Client: The site on this DUF3703 domain-containing protein is a largely helical patch of leucines and valines, interspersed with arginines. How does a 71-residue minibinder cover that greasy surface while accommodating the positive charges?

The target: MPPALLEAFTAEMAAARAPGPVAQRWRAAERAHILSQPWPWPHARTHGVMLRLALRDRDVRETVGQLVRLAVAAPGSAAGKYPDGNTGRTRAGLTTPMPIPDDLAALLREAGVALRP

The starting binder: SSPEEKLLAGAAALVADMEAGDGKPGEPGRRMERLVPDVFDEEKAAAGAAPDDFDGLDEEAVARKVLRRLA

A model of the two together, with the target as the first chain:
Amino acid sequence: MPPALLEAFTAEMAAARAPGPVAQRWRAAERAHILSQPWPWPHARTHGVMLRLALRDRDVRETVGQLVRLAVAAPGSAAGKYPDGNTGRTRAGLTTPMPIPDDLAALLREAGVALRP
Amino acid sequence: SSPEEKLLAGAAALVADMEAGDGKPGEPGRRMERLVPDVFDEEKAAAGAAPDDFDGLDEEAVARKVLRRLA
């Protein structure tokens, strides 16, 4: 993971783990997921964080979805099979491409990551 | 306890174990290393798990398998 991208990813992961409003923690986890999908282990780690958030929310459906996603994240990244911009939420759908926020798209492009709409 | 409570408890134990400092930055951690080869069909992953590979997938069954493999 390129240094500038790793720095942004680490900051979002820290924000997702920090105490705070639930929507802000999920937003940070979703942004970390978008940045990390090309890399097997950072990608899988975002699903670990989302699993924790789902448990704190006592959300059974999200918990189930995050366990599935945790299992497939690293193989999917290694195979280059991940939907660009996907937030990682169960409601987003496992394979659904989504618009990439402009600031994250800039970081990914600067890191040399090809973006496909 | 209900099946949902057992699922949540198993997932909580997994998260606690992952957060116990197993992984270093950029490394998979010991429990995550066990997930890739034992839970996911590597042939399907290598074939690029398409959306139709998920058709009819029982997500609850997969989730319980993940928890059993990591217990």

Consultant: The structures and binding outcomes here are all predictions, with no measured affinities behind them. At the start, the binder's first helix lays Leu8, Ala11 and Val15 against target Leu55. Its second helix covers target Trp41, Leu70 and Pro75, and its third meets Val64, Leu67 and Val68. Each trial is compared with the parent sequence, meaning the best design up to that point.

Client: The first trial is Ala12→Leu in helix 1, where the alanine only grazes target Leu55. What happens?

Consultant: The variant is predicted to bind more weakly, and no reliable bound arrangement emerges. There may be too little room for leucine at this edge of the interface.

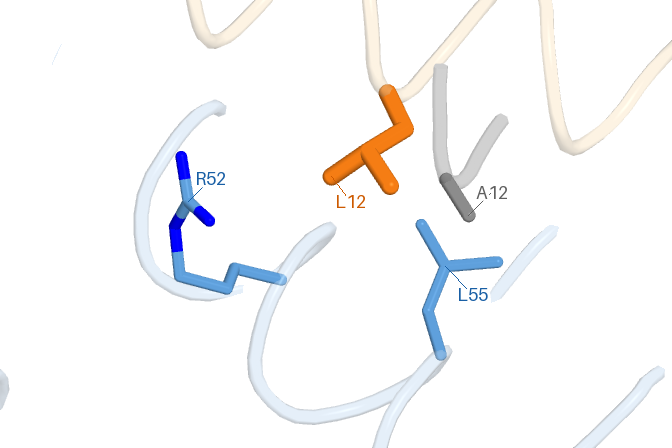
Ala12→Leu beside target Arg52 and Leu55, with the old side chain gray, the new one orange and target residues blue. These views use one predicted model apiece and draw its polar contacts as dashes; a bond that most other predictions lack is treated as absent in the text.

Client: What about Glu19→Tyr? This helix 1 glutamate lies against target Arg52 and forms a salt bridge with it.

Consultant: Predicted affinity is lower, and the binder's placement becomes uncertain. Neutral tyrosine cannot replace the charge pair, which is a likely cost, and its ring may also be hard to fit.

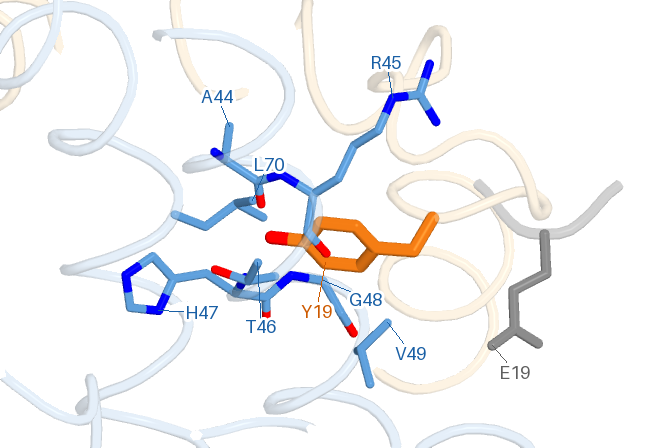
Glu19→Tyr overlaid on the parent's pose, near target Arg45, Gly48 and Leu70.

Client: Next is Leu8→Val/Leu35→Val/Leu57→Ile. Binder Leu8 touches target Leu55, Val60 and Thr63, Leu35 in helix 2 meets target Leu70, and loop residue Leu57 has no lasting partner.

Consultant: This comes out behind in the prediction, without a dependable complex. The shorter valines may fall short of their nonpolar partners, but no single substitution can be blamed.

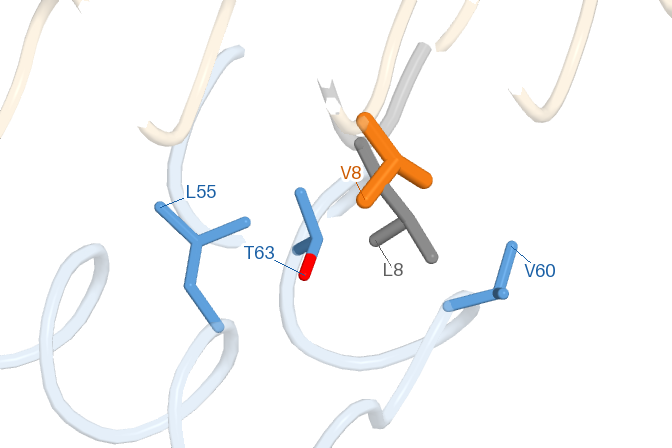
Leu8→Val overlaid on the parent's pose, with target Leu55, Val60 and Thr63.

Client: And Leu8→Gln/Glu33→Arg/Phe40→Tyr? Leu8 has those same three partners. In helix 2, Glu33 brushes target Trp41, and Phe40 rests on target Val72 and Pro75.

Consultant: Predicted affinity is about level, so the parent sequence stays. Gln8 keeps only target Leu55, Arg33 has no steady partner, and Tyr40 moves to target Trp41. Binder Ala11, Leu14 and Met18 gain packing against target Leu51, Leu70 and Gly48 respectively. That may offset the losses, which include a backbone hydrogen bond to target Arg45.

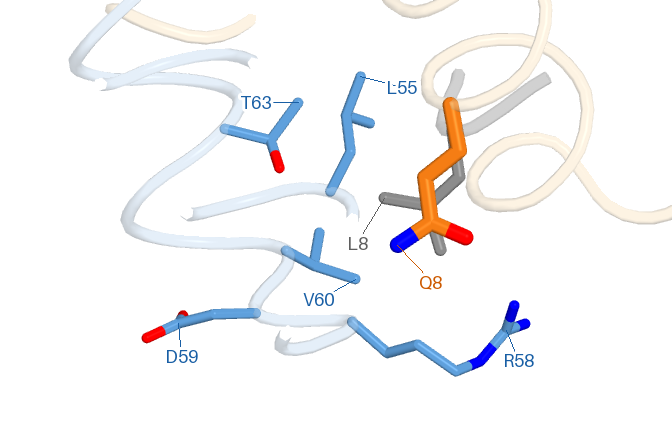
Leu8→Gln among target Leu55, Arg58, Val60 and Thr63.

Client: Glu60→Gly removes a helix 3 side chain that just reaches target Val64. Does it matter?

Consultant: The prediction hardly moves, and the substitution is not kept. Gly60 makes no stable contact, and binder Ala63 loses target Leu67. The glutamate seems to contribute little in this arrangement.

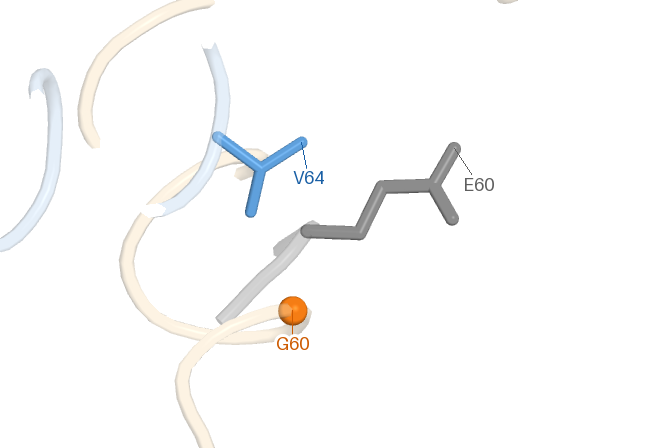
Glu60→Gly next to target Val64.

Client: How does Leu8→Lys fare, replacing the leucine against target Leu55, Val60 and Thr63?

Consultant: It is expected to hurt, and the binder has no well-defined position. A positive charge plausibly sits badly on a mostly nonpolar patch close to target Arg58.

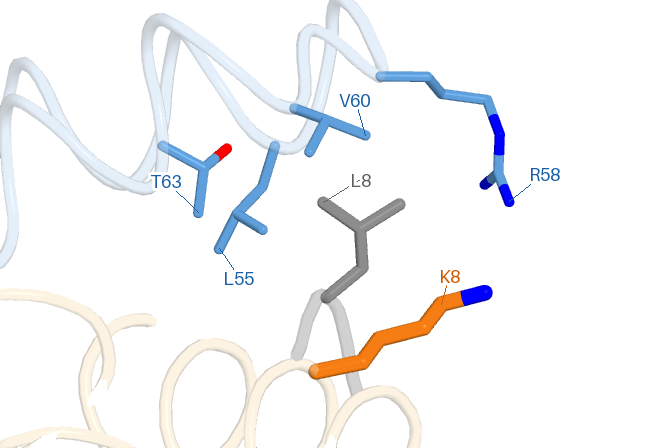
Leu8→Lys overlaid on the parent's pose, with target Leu55, Arg58, Val60 and Thr63.

Client: Consider Glu4→Asp/Glu33→Arg/Glu59→Asp. Glu4 in helix 1 leans on target Val60, Glu33 skims target Trp41, and Glu59 in helix 3 lies on target Val68.

Consultant: The combination is inferior by the score, with no trustworthy contacts to read. Aspartate has one methylene fewer than glutamate to lay against a valine. Since Arg33 also appears in a variant that holds level, the aspartates are reasonable suspects, though neither is tested alone.

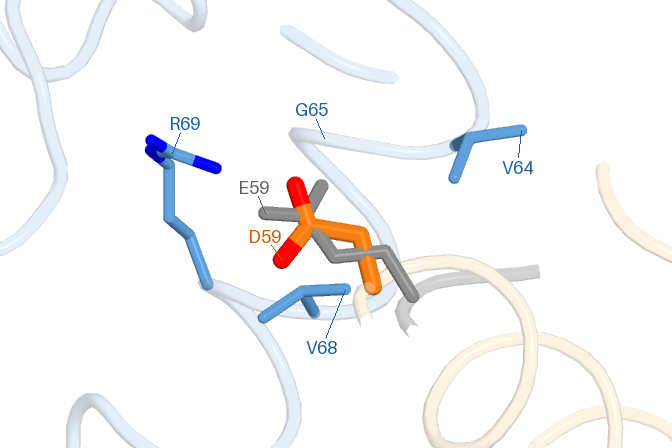
Glu59→Asp near target Val64, Gly65, Val68 and Arg69.

Client: What of Leu8→Lys/Ala11→Asn/Ala45→Leu? Leu8 and Ala11 share target Leu55, while Ala45 in helix 2 makes no regular contact.

Consultant: Weaker binding is predicted, and the docking is unresolved. Lys8 is already unfavorable alone, so this says little about the other two substitutions.

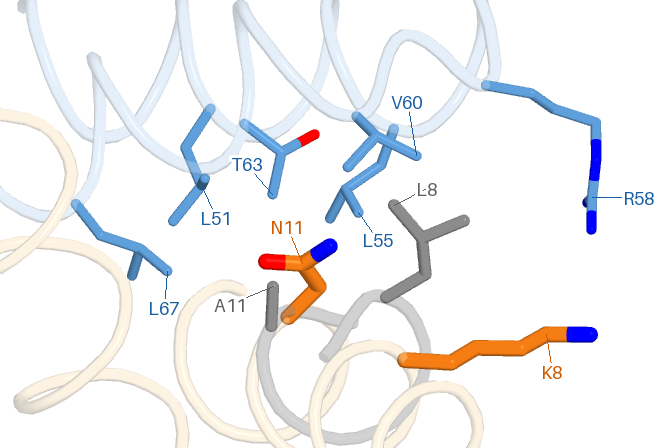
Leu8→Lys/Ala11→Asn overlaid on the parent's pose, near target Leu51, Leu55, Val60 and Thr63.

Client: Then Leu8→Tyr/Phe40→Met/Leu57→Phe. Leu8 sits on the patch around target Val60, Phe40 covers target Val72 and Pro75, and Leu57 has no consistent contact.

Consultant: It falls behind the parent sequence in the prediction and yields no convincing complex. Tyrosine may be too bulky at position 8, but the three effects cannot be separated.

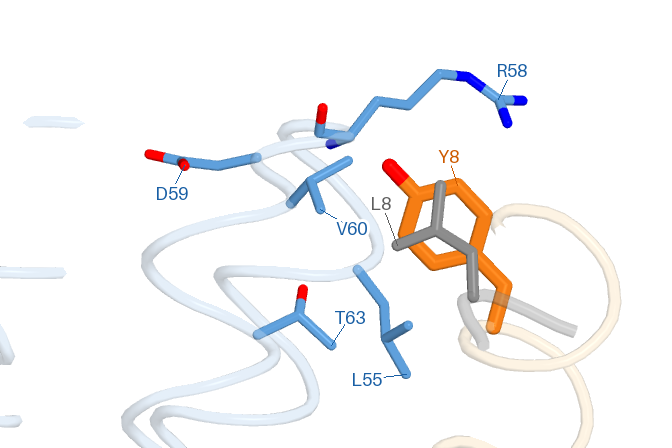
Leu8→Tyr with target Leu55, Arg58, Val60 and Thr63.

Client: Phe54→Met changes a loop residue resting on target Leu94. What follows?

Consultant: The two are roughly tied by the score, and Phe54 stays. Met54 still meets target Leu94, while binder Leu7, Ala11 and Leu14 pick up target Leu67, Leu51 and Leu70. A flexible nonpolar chain apparently serves about as well as the ring.

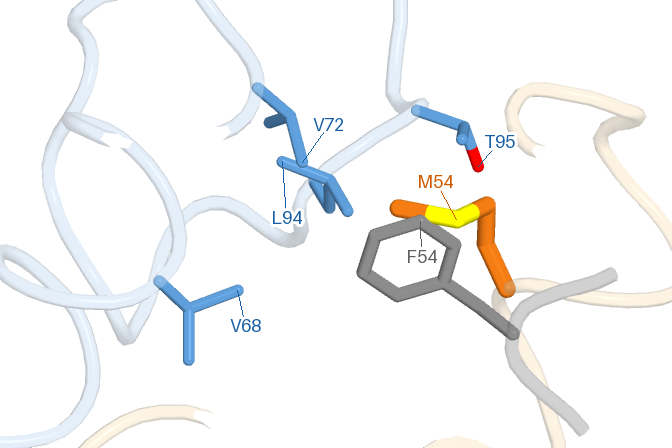
Phe54→Met beside target Val68, Val72, Leu94 and Thr95.

Client: How about Ala45→Ile/Glu59→Asp/Ala63→Tyr? Ala45 lacks a steady partner, Glu59 touches target Val68, and Ala63 in helix 3 sits against target Val64 and Leu67.

Consultant: Predicted affinity drops, and no clear binding mode remains. Tyrosine could crowd a spot where a methyl group already reaches the target, although the other substitutions may contribute.

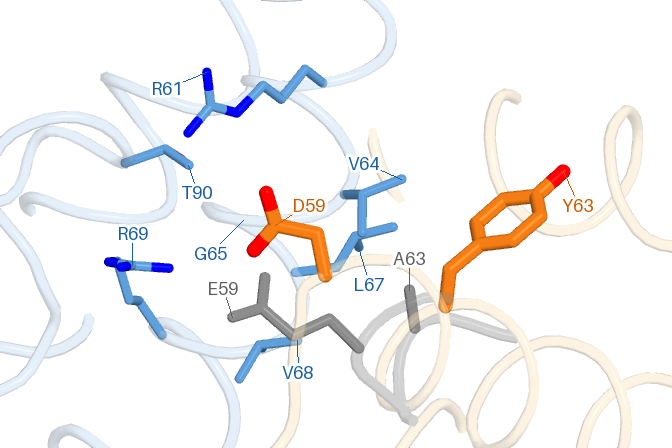
Glu59→Asp/Ala63→Tyr overlaid on the parent's pose, with target Val64, Leu67, Val68 and Arg69.

Client: Leu8→Phe alone offers an aromatic ring to the leucine's partners, target Leu55, Val60 and Thr63. What is the result?

Consultant: It is inferior by the score, and its bound geometry is uncertain. Hydrophobicity alone seems insufficient here, perhaps because a broad, rigid ring fits the patch poorly.

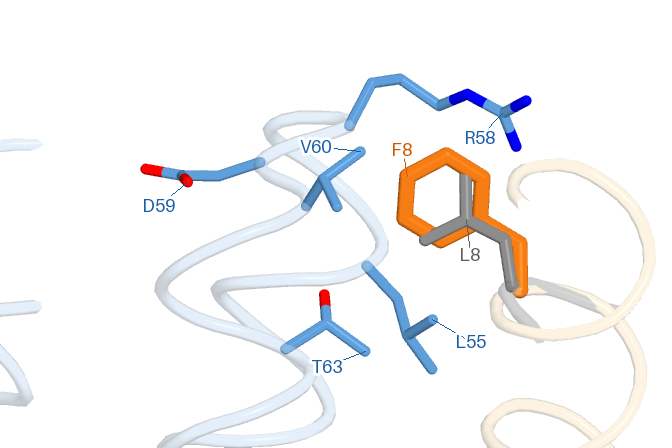
Leu8→Phe among target Leu55, Arg58, Val60 and Thr63.

Client: And Glu60→Val, at the glutamate that lightly touches target Val64?

Consultant: This is predicted to bind more weakly, with no settled placement. Glycine is tolerated here, so losing the charge is unlikely to be the whole cause. Valine's branched shape may be awkward, but the contacts do not explain the result.

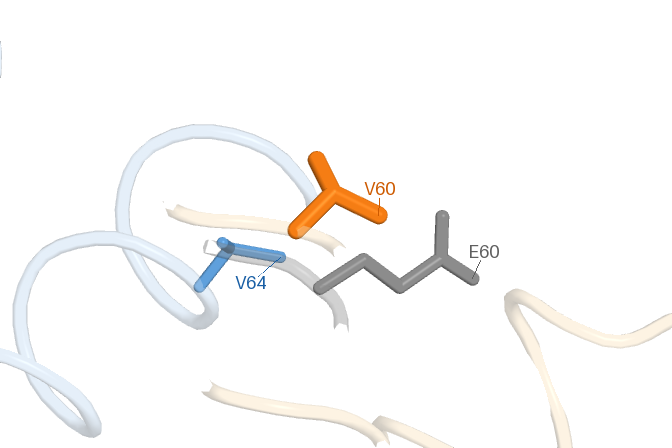
Glu60→Val next to target Val64.

Client: Leu8→Ile swaps in an isomer against target Leu55, Val60 and Thr63. How does it compare?

Consultant: It comes out behind in the prediction, and the binder cannot be placed reliably. Size and hydrophobicity are nearly unchanged, so branching closer to the backbone probably disturbs the fit or the helix.

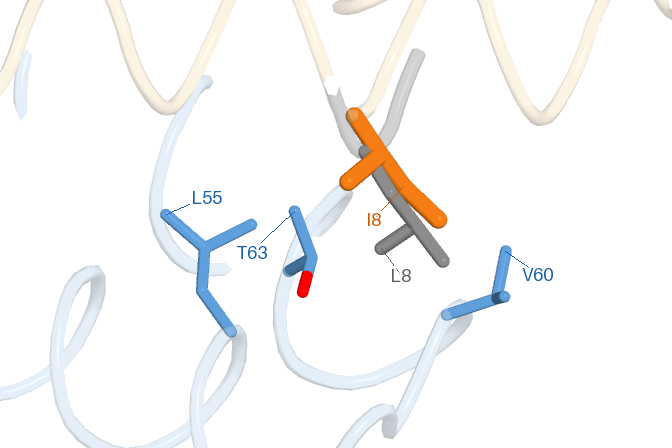
Leu8→Ile with target Leu55, Val60 and Thr63.

Client: Next is Leu14→Val/Gly26→Ser/Glu33→Met. Leu14 in helix 1 grazes target Leu51, Leu67 and Leu70, loop residue Gly26 has no steady partner, and Glu33 brushes target Trp41.

Consultant: Predicted affinity is far higher, and this becomes the parent sequence. The binder shifts, seating Val14 on target Leu51 and Leu67, and Met33 on target Leu70 and Ala71. Ser26 makes no lasting contact. Binder Leu7 gains target Val60, Thr63 and Val64, while binder Leu8, Glu27 and Pro28 let go of target Val60, Arg45 and Trp41 respectively. A smaller residue at 14 and a nonpolar one at 33 may let the helices settle better onto the hydrophobic surface, but the credit belongs to all three substitutions together.

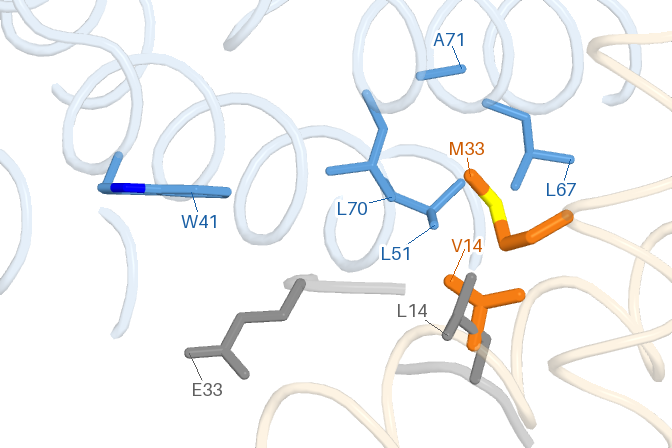
Leu14→Val/Glu33→Met with target Trp41, Leu51, Leu67, Leu70 and Ala71.

Client: In this parent sequence, Phe40 touches target Val68, Val72 and Leu94. What does Phe40→Met do?

Consultant: The variant is predicted to bind more tightly and is carried forward. Met40 keeps only target Val68, binder Ala11 gains target Leu51, and binder Pro37 loses target Ala71. Those contacts do not readily explain the gain, though a flexible chain may ease the fit. The same substitution appears earlier in a losing combination, which shows how little a group reveals about each member.

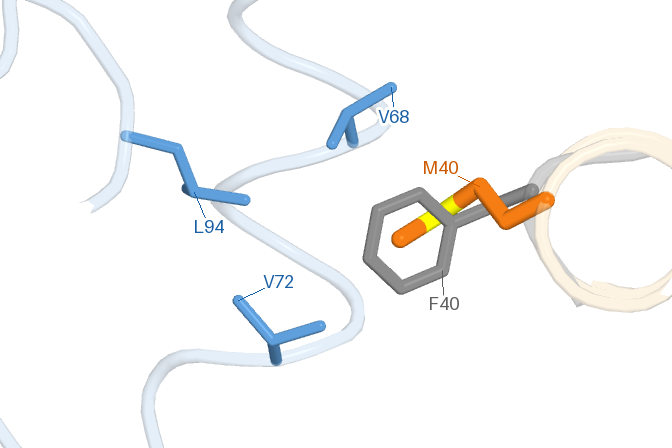
Phe40→Met beside target Val68, Val72 and Leu94.

Client: What about Leu8→Glu/Val15→Phe/Met40→Tyr? Leu8 now meets target Leu55, Arg58 and Thr63, Val15 meets target Leu51, Arg52 and Leu55, and Met40 meets target Val68.

Consultant: Together they are expected to hurt. Glu8 keeps target Leu55 and forms a salt bridge with Arg58, and Tyr40 retains target Val68. Phe15 lies on target Gly48 and Arg52, leaving both leucines. Binder Glu19 switches its salt bridge from target Arg52 to Arg17, and binder Glu4 and Ala11 lose their packing on target Val60 and Leu51. Poorer seating of helix 1 probably outweighs the new contacts.

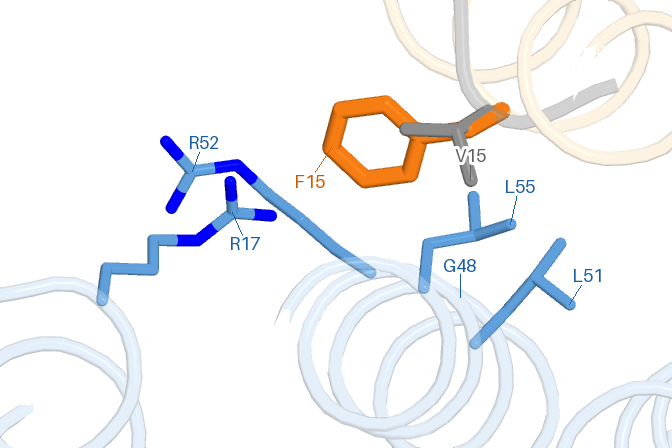
Val15→Phe among target Arg17, Gly48, Leu51, Arg52 and Leu55.

Client: And Lys24→Val/Met32→Gln/Glu60→Asp? Loop residue Lys24 has no steady contact, Met32 in helix 2 rests on target Leu67, and Glu60 now lies along target Arg61 in a salt bridge.

Consultant: Predicted affinity is far lower, with no credible complex. Glutamine brings a polar amide to a leucine contact, and aspartate may be too short for the arginine. Either could matter, as could the loop substitution.

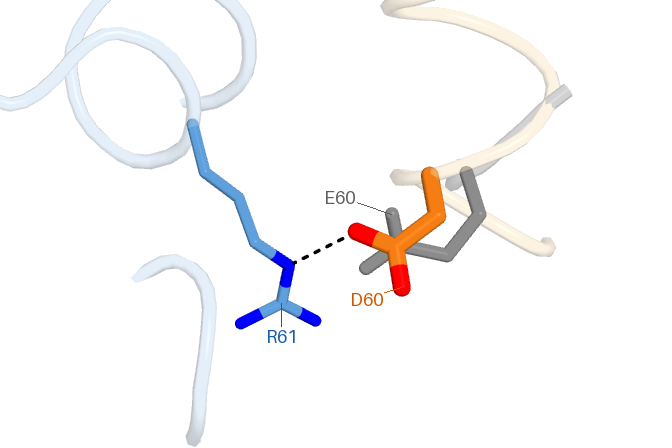
Glu60→Asp next to target Arg61.

Client: Which design is best overall?

Consultant: The one carrying Leu14→Val/Gly26→Ser/Glu33→Met/Phe40→Met. It comes out far ahead of the start in the prediction, and its interface is modelled with confidence.

Its sequence: SSPEEKLLAGAAAVVADMEAGDGKPSEPGRRMMRLVPDVMDEEKAAAGAAPDDFDGLDEEAVARKVLRRLA

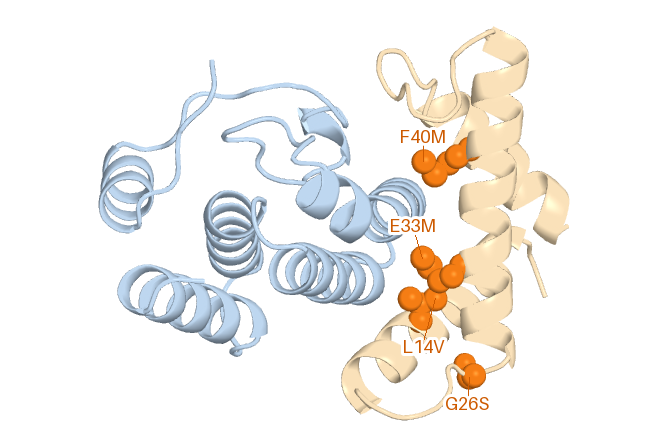
The whole final complex, with the target pale blue, the binder pale orange and side chains that differ from the start as orange spheres.

Client: So what does this target want from a binder?

Consultant: The predictions favor a nonpolar center of closely fitted side chains. On helix 1, Leu7, Leu8, Ala11, Val14, Val15 and Met18 cover target Leu51, Leu55, Val60, Thr63, Leu67 and Leu70. On helix 2, Val36 and flexible methionines at 32, 33 and 40 cover target Leu67, Val68, Leu70 and Ala71. Small Ala63 sits on target Val64, and position 54 offers a nonpolar chain to target Leu94.

Around that center, they favor acidic partners for the positive charges: binder Glu19, Asp52, Glu59 and Glu60 pair with target Arg52, Lys81, Arg69 and Arg61 respectively.

As single substitutions in the starting design, they disfavor lysine, phenylalanine or isoleucine at 8, leucine at 12, tyrosine at 19 and valine at 60. Less certainly, since the evidence comes from combinations, they argue against aromatic rings at 15 and 63, glutamine at 32, and shortening the interface glutamates to aspartate.